Mutational analysis of a nanobody against a Pseudoxanthomonas DUF2845 protein

The surface that the nanobody covers on its target, a DUF2845 domain-containing protein from Pseudoxanthomonas, consists mainly of short strands and adjoining loops, with a small contribution from a helix. It offers backbone for hydrogen bonding, hydrophobic side chains and charges of both signs. All structures and outcomes described here are predictions of a structural model, plausible but unverified by experiment.

Target sequence: MRAAIFCFFLLLSAPALADTYAFGNRLVVSGDGAGKVMEVAGKPDRIVNLENEQGAVYGERWDYYLGGKTVSIYLIDGIVKQITEAR

Starting nanobody: EVQLVESGGGLVQPGGSLRLSCAASGRIDDVNLMGWYRQAPGKGRELVAGIRVGDGLTGYADSVKGRFTISRDNAKNTLYLQMNSLRPEDTAVYYCAFSLSEGNMLSERYFDYWGQGTLVTVSS

Predicted complex (target, then binder):
Amino acid sequence: MRAAIFCFFLLLSAPALADTYAFGNRLVVSGDGAGKVMEVAGKPDRIVNLENEQGAVYGERWDYYLGGKTVSIYLIDGIVKQITEAR
Amino acid sequence: EVQLVESGGGLVQPGGSLRLSCAASGRIDDVNLMGWYRQAPGKGRELVAGIRVGDGLTGYADSVKGRFTISRDNAKNTLYLQMNSLRPEDTAVYYCAFSLSEGNMLSERYFDYWGQGTLVTVSS
Repeated sequence: MRAAIFCFFLLLSAPALADTYAFGNRLVVSGDGAGKVMEVAGKPDRIVNLENEQGAVYGERWDYYLGGKTVSIYLIDGIVKQITEAR
Repeated sequence: EVQLVESGGGLVQPGGSLRLSCAASGRIDDVNLMGWYRQAPGKGRELVAGIRVGDGLTGYADSVKGRFTISRDNAKNTLYLQMNSLRPEDTAVYYCAFSLSEGNMLSERYFDYWGQGTLVTVSS
């Protein structure tokens, strides 16, 4: 079991699941470009720079305030990589 | 444990239609979102369509919009996917899923109940 799990784990350790969020009847999905996000979700309420430990900017987080929830779209090189919904 | 059970998959020619059904094996309270996902061979699982229980608001992946219709039977908590104008690229295992989480997140990690999948093959 350990050897089989180890080999299987190494083969699958990289994939990240795609995120999908519905803005009304339109969707934003991981891999969408910033232009698509702007067309579907509109102008973000807040844009926050994503910084590494050295303070270098590597992406942006676009925040949308929707009915008491915050939807955050993480863009790296203008491409959606992650979406979160939080209160 | 309550399980979701899909049915209606099969082999169909391009341009054909299929209707998928999904039913729970028991009662599930407070379902907020229901969705259909599919996974083609060698690809990740992707959302096909979602529906919000409270107001019936639907959303569709771009690749199926205009061809597929998601619907539900409120009384039985049964979910349907009508698939029209089927194409070879629609070939996949289709999964239904239910989410109890509030909001509009249709990412698969937010879904609490999943079916076993039903195979749809679109081929000449």

Residues are numbered sequentially along each chain, without an antibody numbering scheme. In the starting design, CDR3 supplies most of the interface. Its Asn104, Leu106 and Ser107 pair their backbones with the target strand running from Thr20 to Ala22, while Met105 lies against target Tyr21 and the segment from Ile83 to Glu85. Binder Ser107 and Arg109 both engage target Asp19, and binder Glu108 rests on target Leu17. Outside CDR3, binder Leu57 meets target Gly24, and framework Asp62 forms a salt bridge with target Lys36. Each variant is made from, and compared with, the current lead, which is initially this design.

1. Mutating glycine 103 to aspartate and methionine 105 to glycine greatly reduces predicted binding. Gly103 only grazes target Lys69 and Glu85, whereas Met105 fits against target Tyr21, Ile83, Thr84 and Glu85. The variant cannot be placed reliably on the target. Loss of the methionine's hydrophobic packing is a plausible cause, but a new negative charge near Glu85 could also contribute.

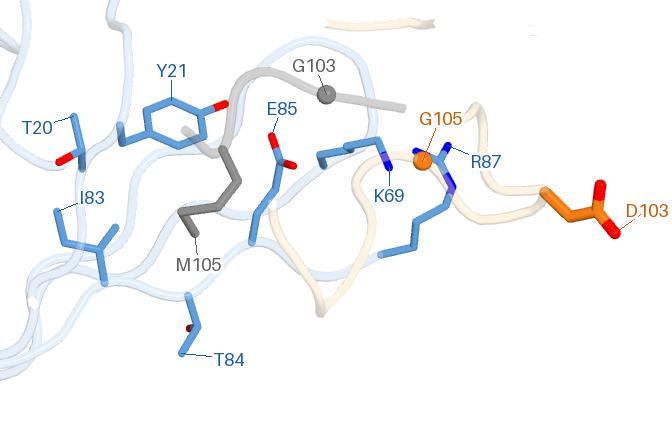
Glycine 103 to aspartate and methionine 105 to glycine, overlaid on the earlier pose, with old side chains in gray, new in orange and target residues, including Tyr21, Ile83 and Glu85, in blue. Throughout, dashed lines are the polar contacts of just the one model drawn; a bond that most other predictions lack is treated as absent in the text.

2. With leucine 106 mutated to tryptophan, the nanobody is expected to be a much weaker binder. Leu106 lies against target Thr20 and shares a backbone hydrogen bond with it. No dependable arrangement emerges for the tryptophan variant, so the contacts do not explain the loss.

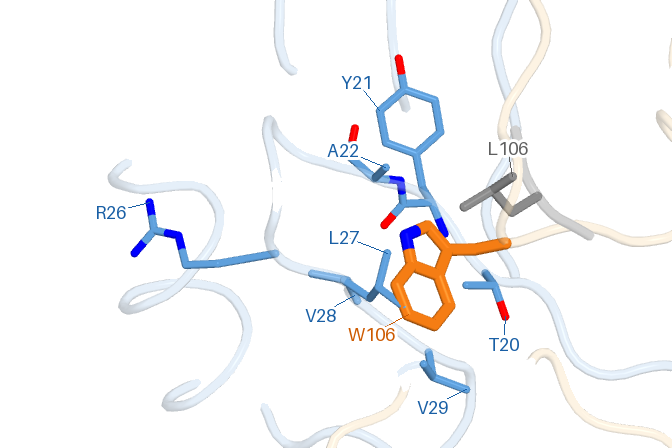
Leucine 106 to tryptophan, overlaid on the earlier pose near target Thr20, Ala22 and Leu27.

3. This variant combines glutamate 102 to serine with leucine 106 to phenylalanine, and predicted affinity decreases. In the current lead, Glu102 makes only marginal contact with target Glu85, while Leu106 pairs with target Thr20. The variant's binding geometry is uncertain, and the effects of the mutations cannot be separated.

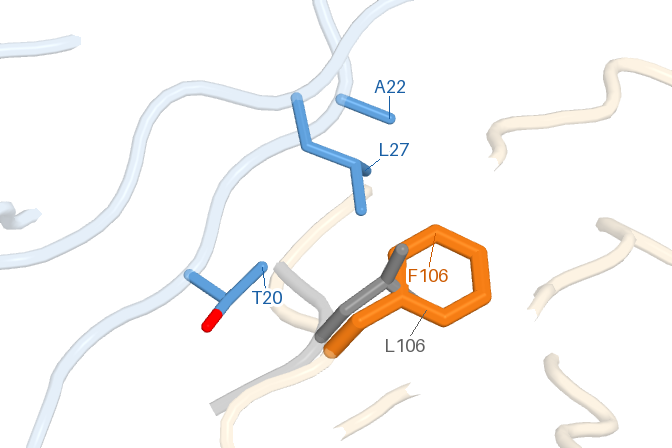
Leucine 106 to phenylalanine, with target Thr20, Ala22 and Leu27.

4. Changing asparagine 32 to tyrosine in CDR1 sharply reduces predicted binding. Asn32 has no persistent contact with the target, yet the variant lacks a well-defined bound position. Direct contacts offer no explanation, although an indirect effect on the nanobody's loops is possible.

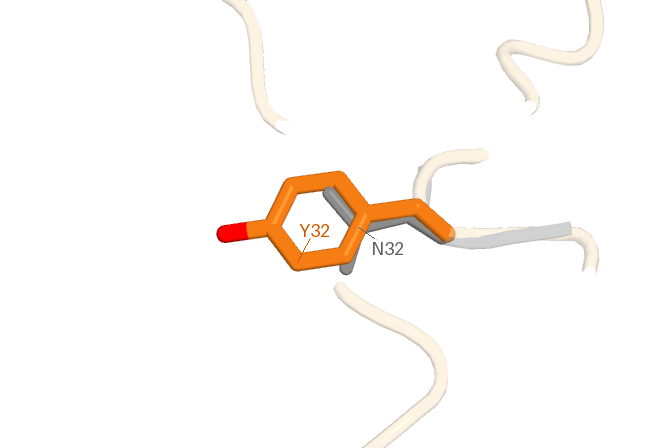
Asparagine 32 to tyrosine, overlaid on the earlier pose, with no target residue close enough to draw.

5. Mutating leucine 57 to tyrosine and leucine 106 to arginine causes a large decrease in predicted affinity. These leucines sit against target Gly24 and Thr20, respectively, and the modelled complex becomes unreliable on their replacement. Either the bulkier ring in CDR2 or the new charge in CDR3 could be responsible.

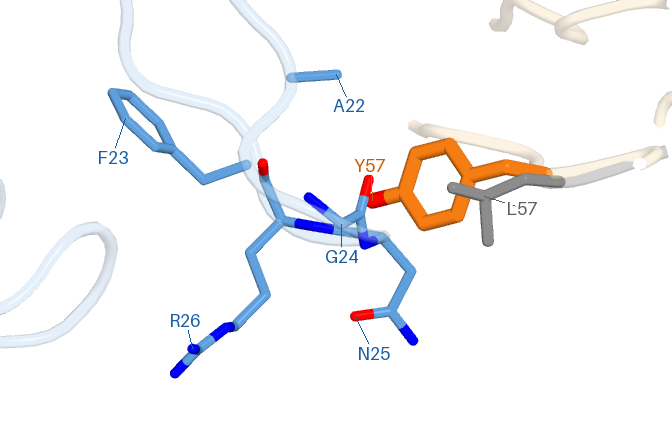
Leucine 57 to tyrosine, overlaid on the earlier pose near target Phe23, Gly24 and Asn25.

6. When serine 107 is mutated to alanine, predicted binding is greatly reduced. Ser107 lies against target Asp19 and hydrogen bonds both to it and to the backbone of target Thr20. Alanine differs only in lacking the hydroxyl, yet the variant has no convincing placement. This suggests that the hydroxyl helps anchor CDR3.

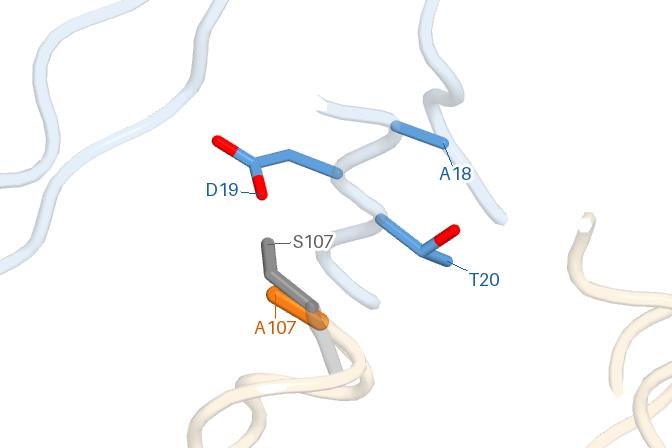
Serine 107 to alanine, with target Ala18, Asp19 and Thr20.

7. Changing serine 101 to arginine increases predicted affinity. Ser101 has no lasting contact with the target, and the longer arginine just reaches target Glu85. Attraction between their opposite charges may account for the gain, although no salt bridge is established. This variant becomes the current lead, and Arg101 is carried forward.

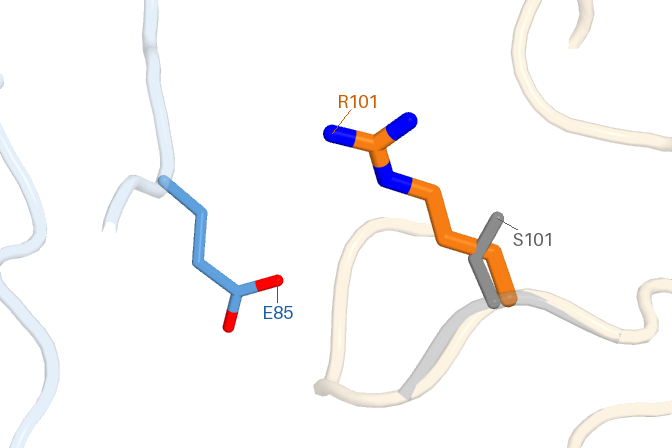
Serine 101 to arginine, with target Glu85.

8. The variant carrying leucine 57 to asparagine and asparagine 104 to tryptophan is expected to be a weaker binder. Asn57 loses the contacts that the lead's leucine makes with target Gly24 and Asn25. Trp104 preserves the packing against target Tyr21 and Ala22 and its own backbone hydrogen bonds, but lacks the asparagine's side-chain bond to the Ala22 backbone. New framework contacts, from Leu47 to target Leu27 and from Lys65 to target Asn25, apparently do not compensate.

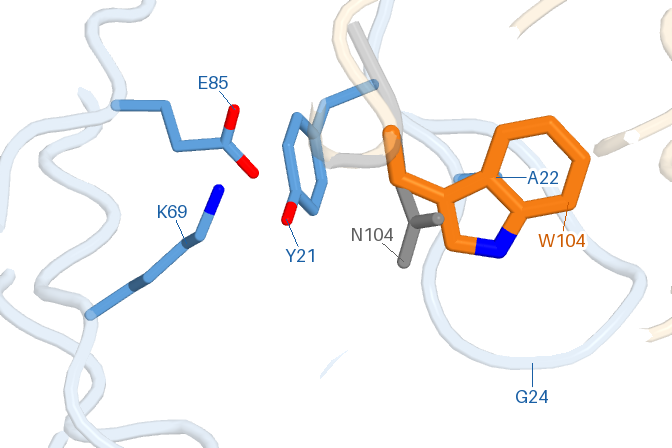
Asparagine 104 to tryptophan, with target Tyr21, Ala22 and Glu85.

9. Mutating aspartate 30 to serine leaves predicted binding essentially unchanged. Neither residue engages the target consistently, so the charge at this CDR1 position probably matters little. The current lead keeps Asp30.

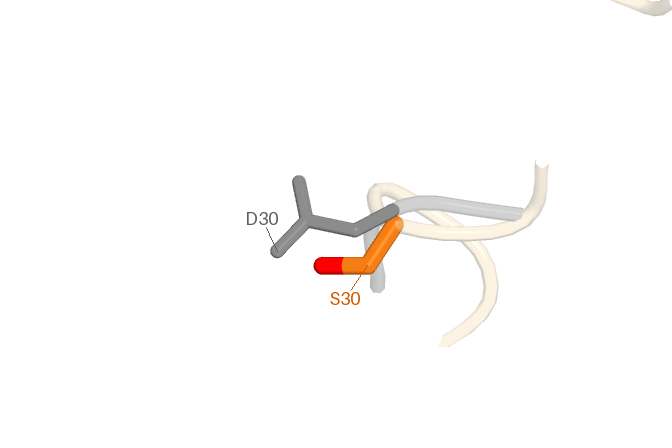
Aspartate 30 to serine, with no target residue near enough to show.

10. With glycine 103 to asparagine and arginine 109 to asparagine, predicted affinity decreases steeply. Gly103 only brushes target Lys69 and Glu85, but Arg109 forms a salt bridge with target Asp19 that a neutral amide cannot reproduce. The variant's position on the target is unresolved. The lost charge pair is a likely contributor, though replacing a flexible glycine may also strain the loop.

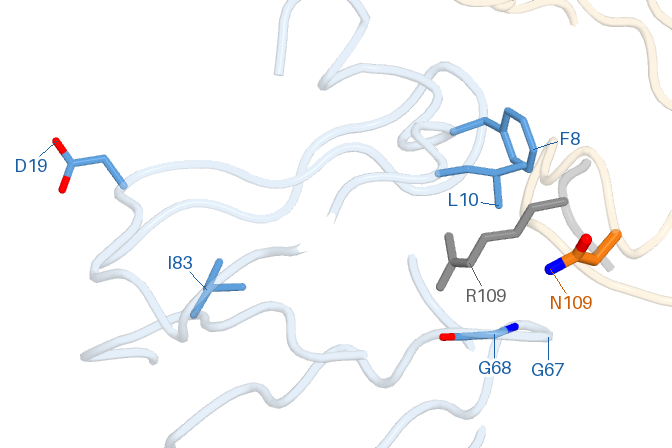
Arginine 109 to asparagine, with target residues including Asp19 and Ile83.

11. Combining glycine 56 to aspartate with leucine 106 to tryptophan improves predicted binding. Position 56 has no stable target contact before or after. Trp106 retains the backbone bond and packing with target Thr20, and its broad ring also reaches target Ala22 and Leu27, although binder Asn104 loses its backbone bond to target Glu85. Wider hydrophobic contact may help, but the same tryptophan is strongly unfavorable in variant 2. Its effect therefore seems to depend on Arg101, Asp56 or both. The variant becomes the current lead, carrying both new mutations.

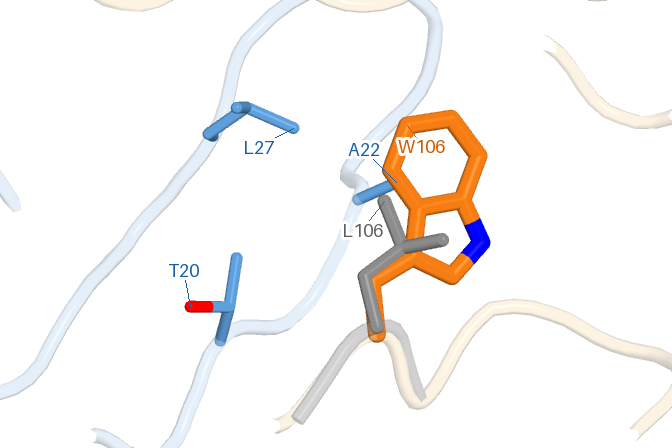
Leucine 106 to tryptophan, with target Thr20, Ala22 and Leu27.

12. After mutation of threonine 58 to isoleucine, predicted affinity is about the same. Both side chains merely skim target Asn25, so the added hydrophobic surface presumably finds little to cover. The mutation is not retained.

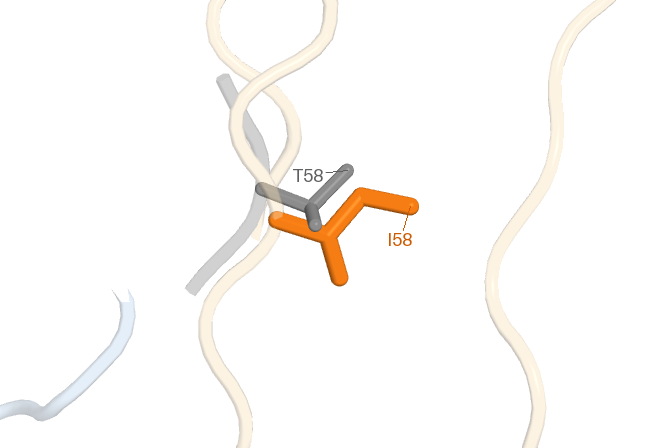
Threonine 58 to isoleucine, with no target residue close enough to draw.

13. Mutating asparagine 104 to arginine and arginine 109 to isoleucine is expected to give a far weaker binder. In the current lead, Asn104 rests on target Tyr21 and Ala22, and Arg109 pairs with target Asp19. No trustworthy complex is obtained for the variant. As in variant 10, removal of that salt bridge may matter, but the accompanying mutation prevents a firm attribution.

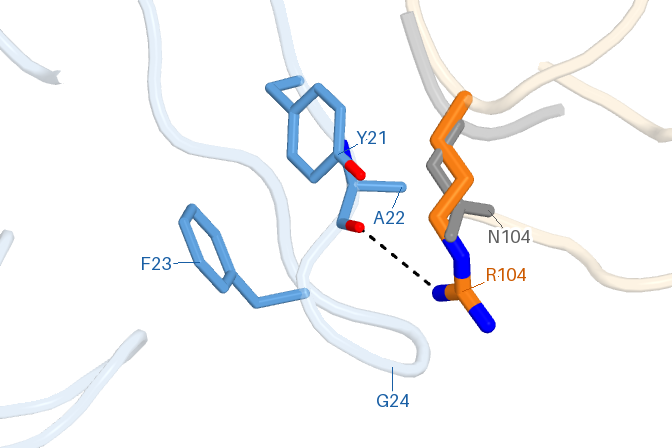
Asparagine 104 to arginine, with target Tyr21, Ala22, Phe23 and Gly24.

14. Changing serine 107 to arginine strongly reduces predicted binding. Arg107 forms a salt bridge with target Asp19 and a hydrogen bond to the backbone of target Ile83, but the serine's bonds to target Thr20 disappear and the nanobody shifts. Binder Arg109 loses its own bridge to Asp19, Met105 trades target Glu85 for Asp19, and Asn104 gains a bond to target Ala22. The long side chain seems to win its charge pair at the expense of the strand pairing.

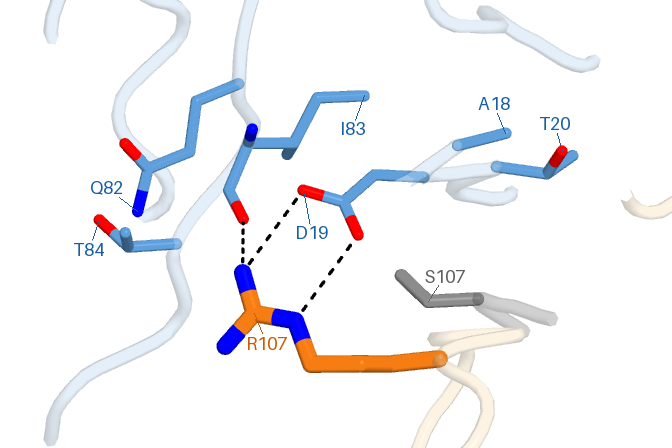
Serine 107 to arginine, with target Asp19, Thr20 and Ile83.

15. For glycine 59 to threonine together with serine 107 to glycine, the decrease in predicted affinity is large. Thr59 turns glancing contacts with target Asn25 and Leu27 into close packing and bonds to the Asn25 backbone. Gly107, however, gives up the hydrogen bonds to target Asp19 and Thr20. Binder Trp106 also leaves target Leu27, while Asn104 regains its bond to target Glu85 but no longer lies against Ala22. A loosened CDR3 probably outweighs the new CDR2 contacts.

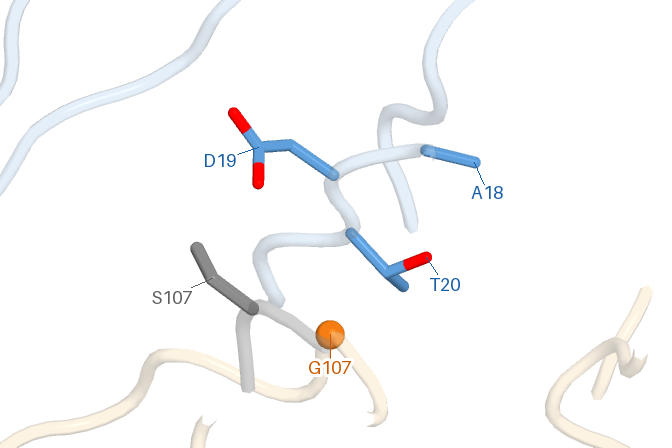
Serine 107 to glycine, with target Ala18, Asp19 and Thr20.

16. Pairing leucine 57 to proline with serine 107 to histidine greatly reduces predicted binding. The original residues contact target Gly24 and the Asp19–Thr20 segment, respectively, and the variant cannot be positioned with confidence. Histidine may be unable to reproduce the serine's compact hydrogen bonding, while proline could distort CDR2.

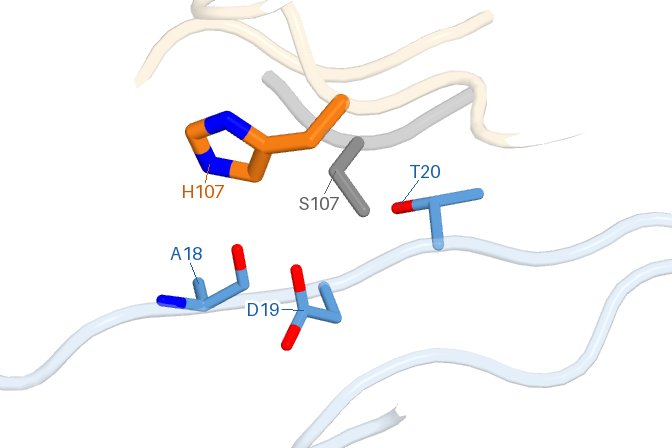
Serine 107 to histidine, with target Ala18, Asp19 and Thr20.

The best design overall is variant 11, which carries glycine 56 to aspartate, serine 101 to arginine and leucine 106 to tryptophan. It is expected to be a much stronger binder than the starting nanobody, and its interface is modelled with confidence, although binder Lys65 lies close to the similarly charged target Arg26.

Final sequence: EVQLVESGGGLVQPGGSLRLSCAASGRIDDVNLMGWYRQAPGKGRELVAGIRVGDDLTGYADSVKGRFTISRDNAKNTLYLQMNSLRPEDTAVYYCAFSLREGNMWSERYFDYWGQGTLVTVSS

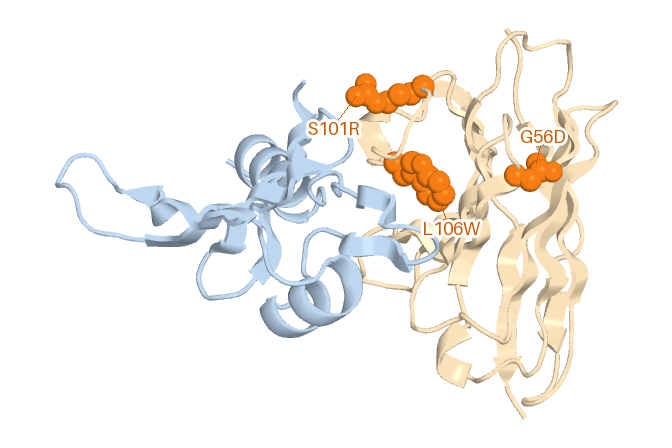
The final complex, with the target in pale blue, the nanobody in pale orange and the side chains that differ from the start as orange spheres.

Against this target, the predictions favor a CDR3 that pairs its backbone with the Thr20–Ala22 strand, with binder positions 104 to 109 carrying the interface. The clearest preference is for serine at 107, whose small hydroxyl-bearing side chain suits target Asp19 and Thr20. A compact amide at 104, a hydrophobic side chain at 105 against target Tyr21 and Ile83, and a positive charge at 109 facing Asp19 also appear favorable, as does leucine at 57, although their replacements occur only in double mutants. Arginine is favored at 101, near target Glu85. Tryptophan at 106 covers target Ala22 and Leu27, but is supported only alongside Arg101 and Asp56. Positions 30 and 58 tolerate the substitutions tried. The predictions argue against shrinking or enlarging Ser107, placing tyrosine at 32, and gaining new contacts at the cost of the CDR3 hydrogen bonds.